The target is a bacterial response regulatory domain-containing protein, with the sequence: MEKIRLLLVDDEEDFRTTLSSRLKKREFEVTQVESGYQALEVIKEQAIDVAIVDVKMPRMDGLETLRQMKQLNPLIEVIMLTGHASVESGIEGMRLGAFDYLMKPCDINDLVLKIGDAYQRKLVQEGSIQ

The starting binder was an antibody Fv, with the sequences: VH: QVQLLESGAELARPGASVKLSCKASGYTFTDYAMQWVRQRPGQGLEWIGAIWPGIDIVRYSQKFKGKATLTADTSSSTASMQLSSLASEDSAVYYCARGKFSYDYWGQGTSVTVSS VL: DIQMTQSPSSLSASLGGKVTITCKANQDIHELLAWYQHKPGKGPRLLIYYAEQLASGISSRFSGSGSGRDYSFSISNLEPEDAATYYCLQRLGITDTFGGGTKLEIK

A model of the two together, with the target as the first chain:
């Protein structure tokens, strides 16, 4: 069974590394980067099924990261992680084509379910399943 | 171990086309983009473009749009580049390379010589 | 496409010495810059990515730094095997661009 390939984009190292470790224990393949710029480099060259993108990041925020990811790979599915002050950013993320968003701190079980749903939508859009 | 095996040297006349190939092994071909780079005699490296096999997302340097056409055959794990309307300035060594946090594995290069 | 200006185009240095090569972009490239070593008859070899990260298996004699538009690459304690041409590569946006290269000769 092929592992779902995740890209985790978050500038906060402690949160990013902890979440990555927990997702790897759930049998996901996780690539982690600390910025939107590094995320776009990964998207240009590596297969990613679902990206998990923090909204608040310095220099290139998660919304701009999402926008450019969709330009580079329209089939990528993106889940936004947003802080409690950022509901409007969640709405804008959905307008830009994000699959969904979650409030930080997020329940890992909720995130895993959303990843699964996002992956299924990706497969349908690729024509891999009905 | 990752290996990129490029096709053999090519001789061509001006105005012809050639197709170069790069066969990948040691990794899942569709998981990474394949880059193409050239080096003309006495000159530096030039990025031509990249293809993401399986999805067929292709990017080109502006200089090489219309000159190079990138394709990939996932069943044979082979990336290909067609160079059209060859001129003497297209004489060069052409490399394929795999991307992972930059270009981590490279082929040995294919020499293309265009003579009139 | 983003333009990269690499300096110098060539240099000579003595064994055990240190050299520094620079690349300047025509816009901010946000540390998405790599450094390569290229020897005749071989494919290029990745030394540094993200401006300062050492690639796997690469000696710490190689180092990189910089931000924005201005980047530097250094080799310390030069060895005969360091004779090569060195290139920077920017990776911002949808296109990649190499610098013009620096040919290093070891006396």

The site centred on a target helix carrying Y37, Q38 and E41 through E45, together with nearby R5, E34, Q46, A47, R59, L72 and N73. VL faced mainly Y37 through E45, and VH mainly K44 through A47. Binder residues are labelled VH or VL, and numbering is sequential along each chain rather than by an antibody scheme.

Every structure and binding effect described here was predicted by computation, not measured. Each mutant was built from and compared with the reference, the best design up to that point.

The first edit, VL Y50I, was predicted to diminish binding greatly. The tyrosine, in CDR-L2, had rested against target Q38 and E41, and the mutant could not be placed reliably on the target. Isoleucine is shorter and lacks both ring and hydroxyl, so it probably suited these polar side chains poorly.

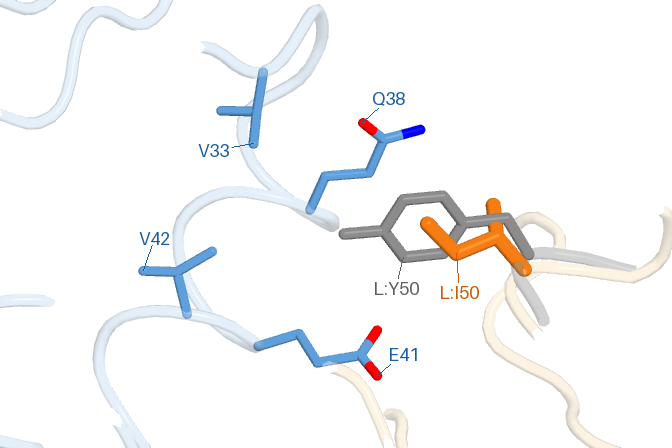
VL Y50I near target Q38 and E41, with the old side chain gray, the new one orange and target residues blue. In every panel, a dashed line is a polar contact in that particular model; the discussion ignores those that don't recur across predictions.

With VH Y32A and VL D96S together, the modelled interaction became much weaker. VH Y32 had lain against target Q46, and VL D96 had formed a salt bridge with target K44. The edits removed a ring and a complementary charge, and no dependable pose emerged. Either loss could have been responsible.

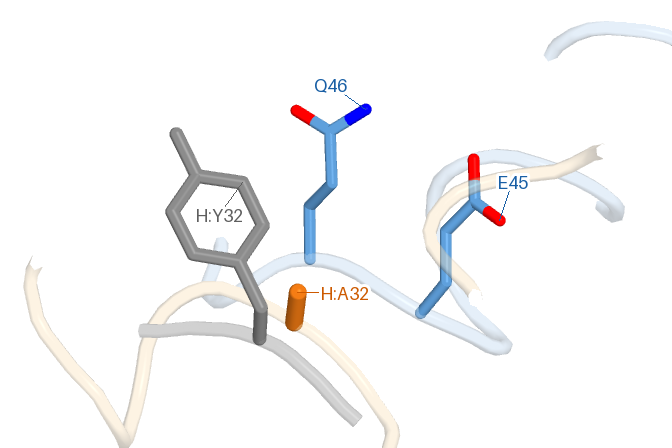
VH Y32A, laid onto the earlier design's pose, beside target E45 and Q46.

VL I94D, in CDR-L3, was predicted to boost binding, and this mutant became the reference. The isoleucine had touched target L72, whereas the aspartate made no lasting contact. Elsewhere, VH D31 settled against target A47, VH W52 traded target N73 for K44, and VL H30 lost its hydrogen bond to target Y37. These shifts did not clearly explain the gain, but the hydrophobic contact with L72 appeared dispensable.

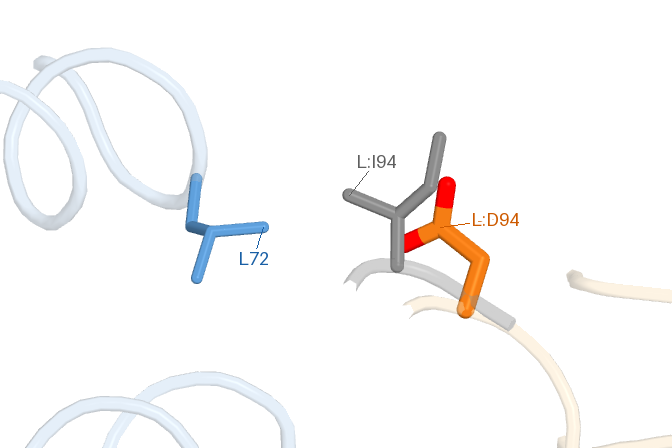
VL I94D beside target L72.

VH K100W made the modelled interaction far weaker. The CDR-H3 lysine had only grazed target E45 and Q46, yet with tryptophan there the binding mode became uncertain. Since little contact was at stake, the likelier problem was fitting a large, rigid ring into this loop.

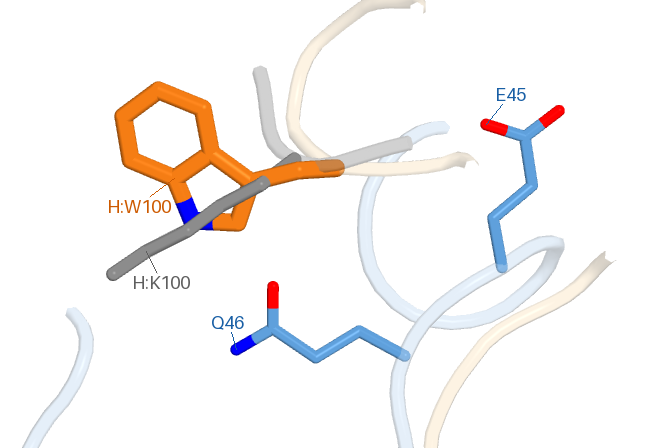
VH K100W near target E45 and Q46.

The next mutant combined VH Y32K with VL H30R, and predicted binding fell steeply. VH Y32 had met target Q46, and VL H30 had met target Y37. Both rings gave way to flexible, positive side chains, and no trustworthy pose remained. An arginine might have been repelled by nearby target R59, although the two edits could not be judged separately.

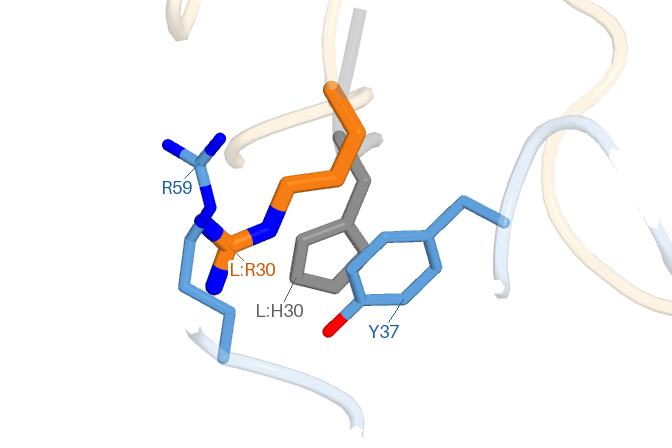
VL H30R near target Y37 and R59.

Pairing VL L32M with VL R91T was also predicted to diminish binding sharply. VL L32 had nestled against target Y37 and Q38, while VL R91 had made salt bridges to target E41 and E45 and a backbone hydrogen bond to K44. The mutant found no convincing placement. Methionine is a mild substitute for leucine, but threonine has neither arginine's charge nor its reach, making the lost salt bridges the stronger suspect.

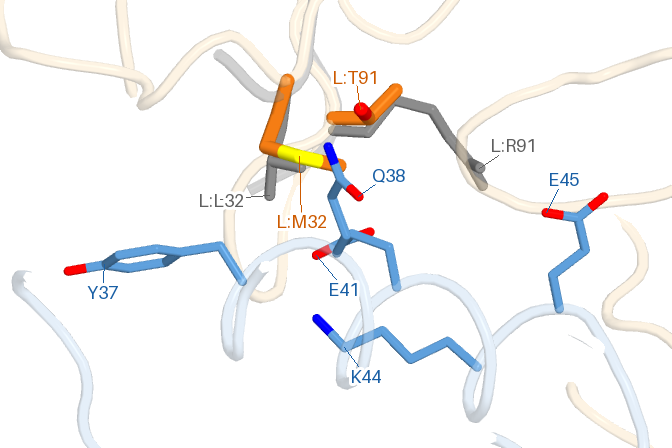
VL L32M and VL R91T with target Y37, Q38, E41, K44 and E45.

VL L32Y with VL G93A gave a much weaker modelled interaction. The leucine had fitted against target Y37 and Q38, and the glycine's backbone had hydrogen-bonded to target K44. Tyrosine may have crowded the helix, or alanine may have restricted the shape of CDR-L3. Without a reliable pose, neither idea could be checked.

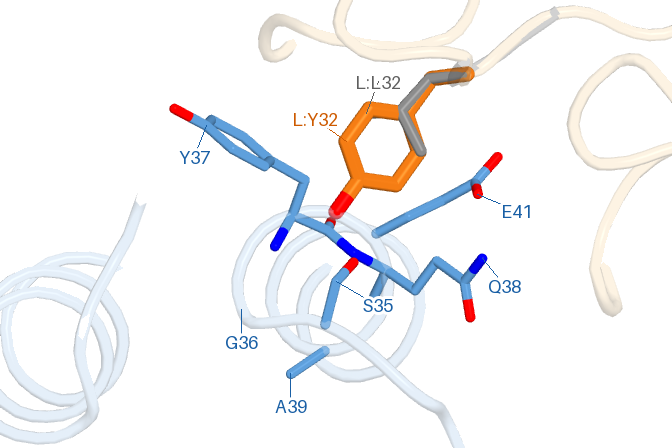
VL L32Y, laid onto the earlier design's pose, near target Y37, Q38 and E41.

VH G54R left predicted binding essentially unchanged, and the reference was kept. The CDR-H2 glycine had made no persistent contact. Arginine reached target A47 but brought its positive charge close to target R5, and VH W52 lost contact with target K44. The gain and the costs may have cancelled.

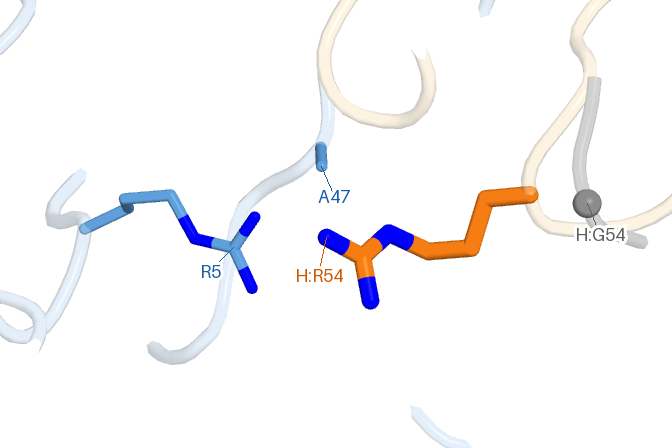
VH G54R near target R5 and A47.

With VH K100G and VH D104S, the modelled interaction grew stronger, and both edits entered the reference. Like the lysine, the glycine only brushed target E45 and Q46, and VH position 104 had no regular contact before or after. The differences lay elsewhere: VH R59 gained a salt bridge to target E45, and VL Y50 gained a hydrogen bond and closer contact with target E41, while VH F101 left target V42. Smaller side chains in CDR-H3 perhaps let the Fv settle differently, though neither edit could be credited alone.

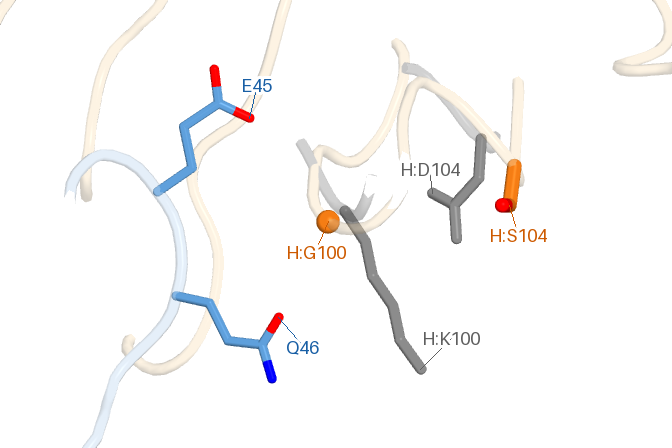
VH K100G and VH D104S, with target E45 and Q46.

VH D31A made no appreciable difference to predicted binding and was not carried forward. Alanine gave up the salt bridge to target R5 and the close fit against A47, but kept the backbone-to-backbone hydrogen bond with A47. The salt bridge therefore seemed to contribute little, as is common when water competes for exposed charges.

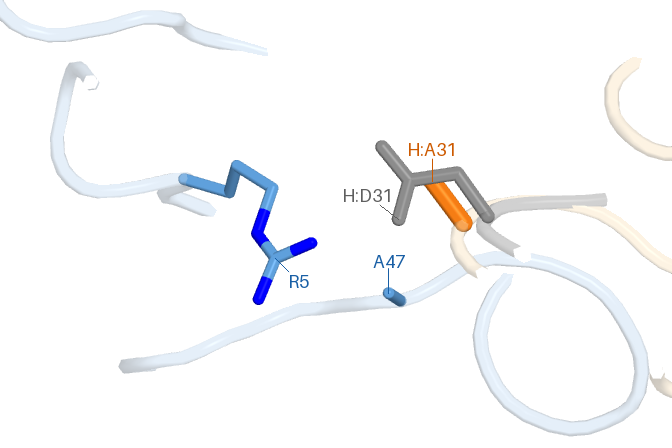
VH D31A beside target R5 and A47.

VH G100R together with VL L32Q was predicted to diminish binding severely. The arginine hydrogen-bonded to target Q46, which glycine had scarcely reached, while the glutamine kept leucine's contact with target Y37 but not Q38. New hydrogen bonds joined the CDR-H3 backbone to target E45 and VL H30 to target Y37. However, VH Q35 and VH R59 lost their bonds to target E45, and VL Y50 lost its bond to target E41. The new bonds apparently could not make up for those displaced.

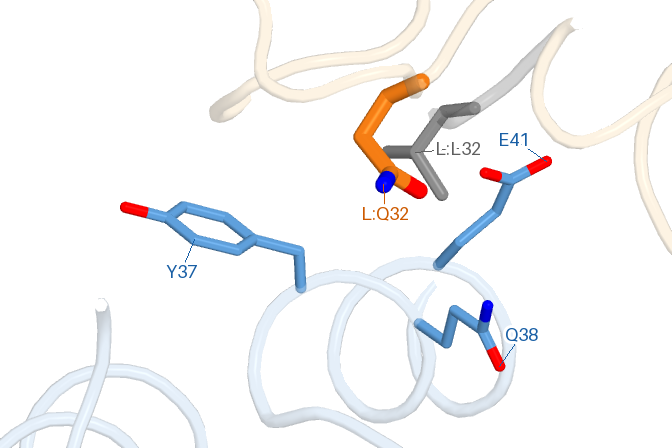
VL L32Q near target Y37, Q38 and E41.

The modelled interaction was far weaker for VH D31S with VL L32G. Serine replaced the salt bridge to target R5 with a hydrogen bond and retained the backbone bond to A47. Glycine lost leucine's contacts with target Y37 and Q38, only skimming E41. VL Y50 also lost its hydrogen bond to target E41, and VH W52 its contact with target E45. Because VH position 31 had tolerated alanine, removal of the leucine was the more probable cause.

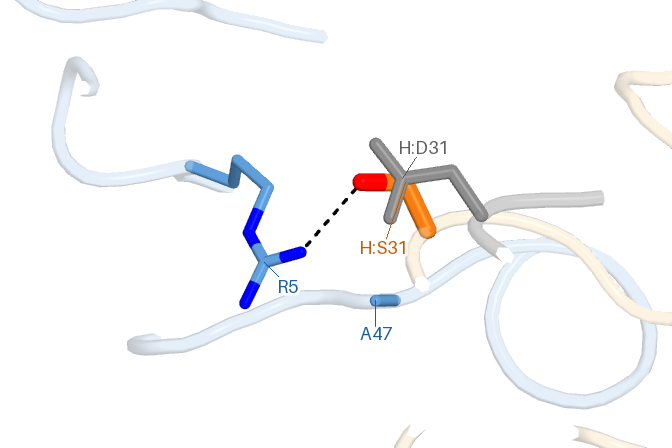
VH D31S beside target R5 and A47.

VH W52Q and VL Q53K were together predicted to boost binding, giving a new reference. The tryptophan had spread across target K44 through A47. Glutamine kept the K44 contact and added a hydrogen bond to the backbone of target I43. VH I57 now met target N73 and VL R91 lay against target E45, although VH D31 fitted less closely against target A47. The lysine, like the glutamine before it, only grazed target E34. Either the new hydrogen bond or longer-range attraction between lysine and E34 could have helped.

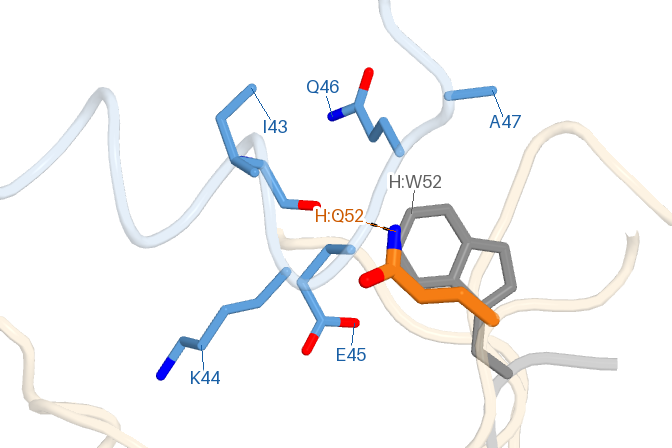
VH W52Q with target I43, K44, E45, Q46 and A47.

Combining VH G99Y with VL L32W weakened the modelled interaction greatly. Tyrosine made no more than glycine's glancing contact with target E45. Tryptophan abandoned leucine's place against target Y37 and Q38 to lie against E41 and hydrogen-bond with it. VH R59 lost its salt bridge to target E45, and VL R91 drew near the like-charged target K44. Added bulk at either position may have disturbed the charge pairing.

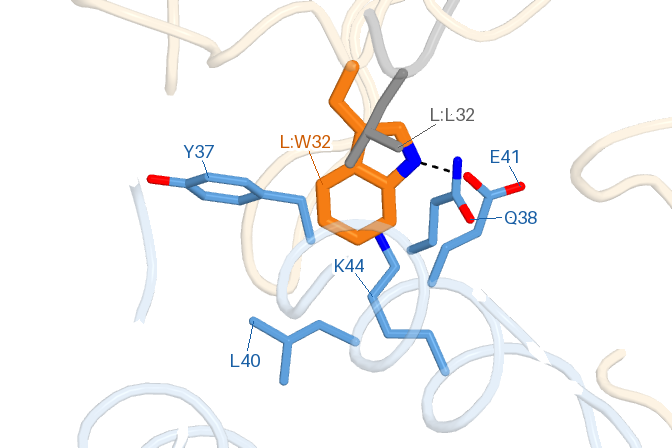
VL L32W near target Y37, Q38, E41 and K44.

VH Q52W with VL H30G was predicted to diminish binding, though less drastically. The restored tryptophan touched target I43, K44, Q46 and A47 but lacked glutamine's hydrogen bond to I43. Glycine lost histidine's hydrogen bond and close contact with target Y37. VL D28 gained a salt bridge to target R59, while VH R59 lost its own to target E45. Broader contact did not appear to offset the lost bonds, but the cost could not be divided between the edits.

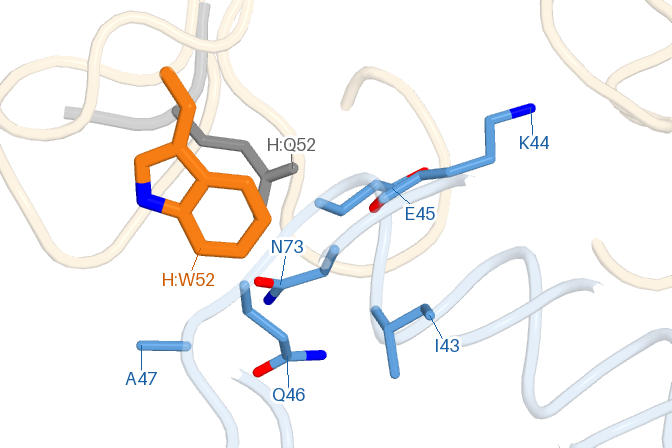
VH Q52W with target I43 through A47 and N73.

The best design overall carried VH W52Q, K100G and D104S with VL Q53K and I94D. Its predicted binding was far stronger than that of the starting Fv, and its interface was modelled with moderate confidence.

Its sequences were: VH: QVQLLESGAELARPGASVKLSCKASGYTFTDYAMQWVRQRPGQGLEWIGAIQPGIDIVRYSQKFKGKATLTADTSSSTASMQLSSLASEDSAVYYCARGGFSYSYWGQGTSVTVSS VL: DIQMTQSPSSLSASLGGKVTITCKANQDIHELLAWYQHKPGKGPRLLIYYAEKLASGISSRFSGSGSGRDYSFSISNLEPEDAATYYCLQRLGDTDTFGGGTKLEIK

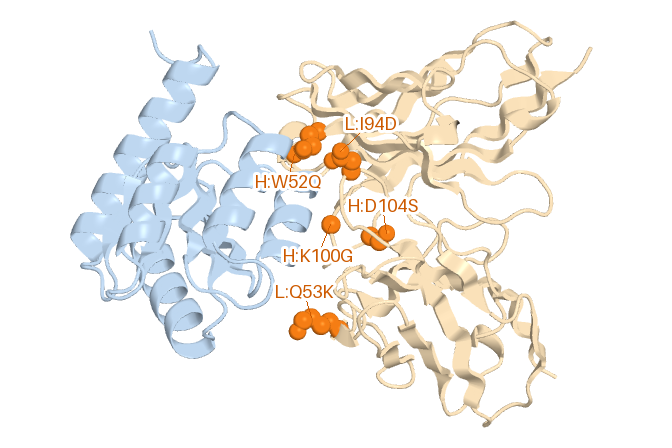
The final complex, with the target pale blue, the binder pale orange and side chains that differ from the start as orange spheres.

Overall, the predictions favored complementary charges around target E41, K44 and E45: arginine at VL 91 for both glutamates, arginine at VH 59 for E45, and aspartate at VL 96 for K44. Backbone hydrogen bonds from VH A33, VH G100 and VL G93 accompanied these pairs. Along target Y37, Q38 and E41, they favored histidine at VL 30, a medium-sized hydrophobic leucine at VL 32 and tyrosine at VL 50. On the other side, they favored tyrosine at VH 32 against target Q46 and glutamine at VH 52 for the backbone of target I43. Apart from VL Y50, these preferences rested on paired edits or modelled contacts alone.

The contacts with target R5 and L72 appeared optional. The predictions argued against bulky residues in CDR-H3 positions VH 99 and 100, against replacing the leucine or rings that met the helix, and against gaining new contacts at the expense of the bonds to target E41 and E45.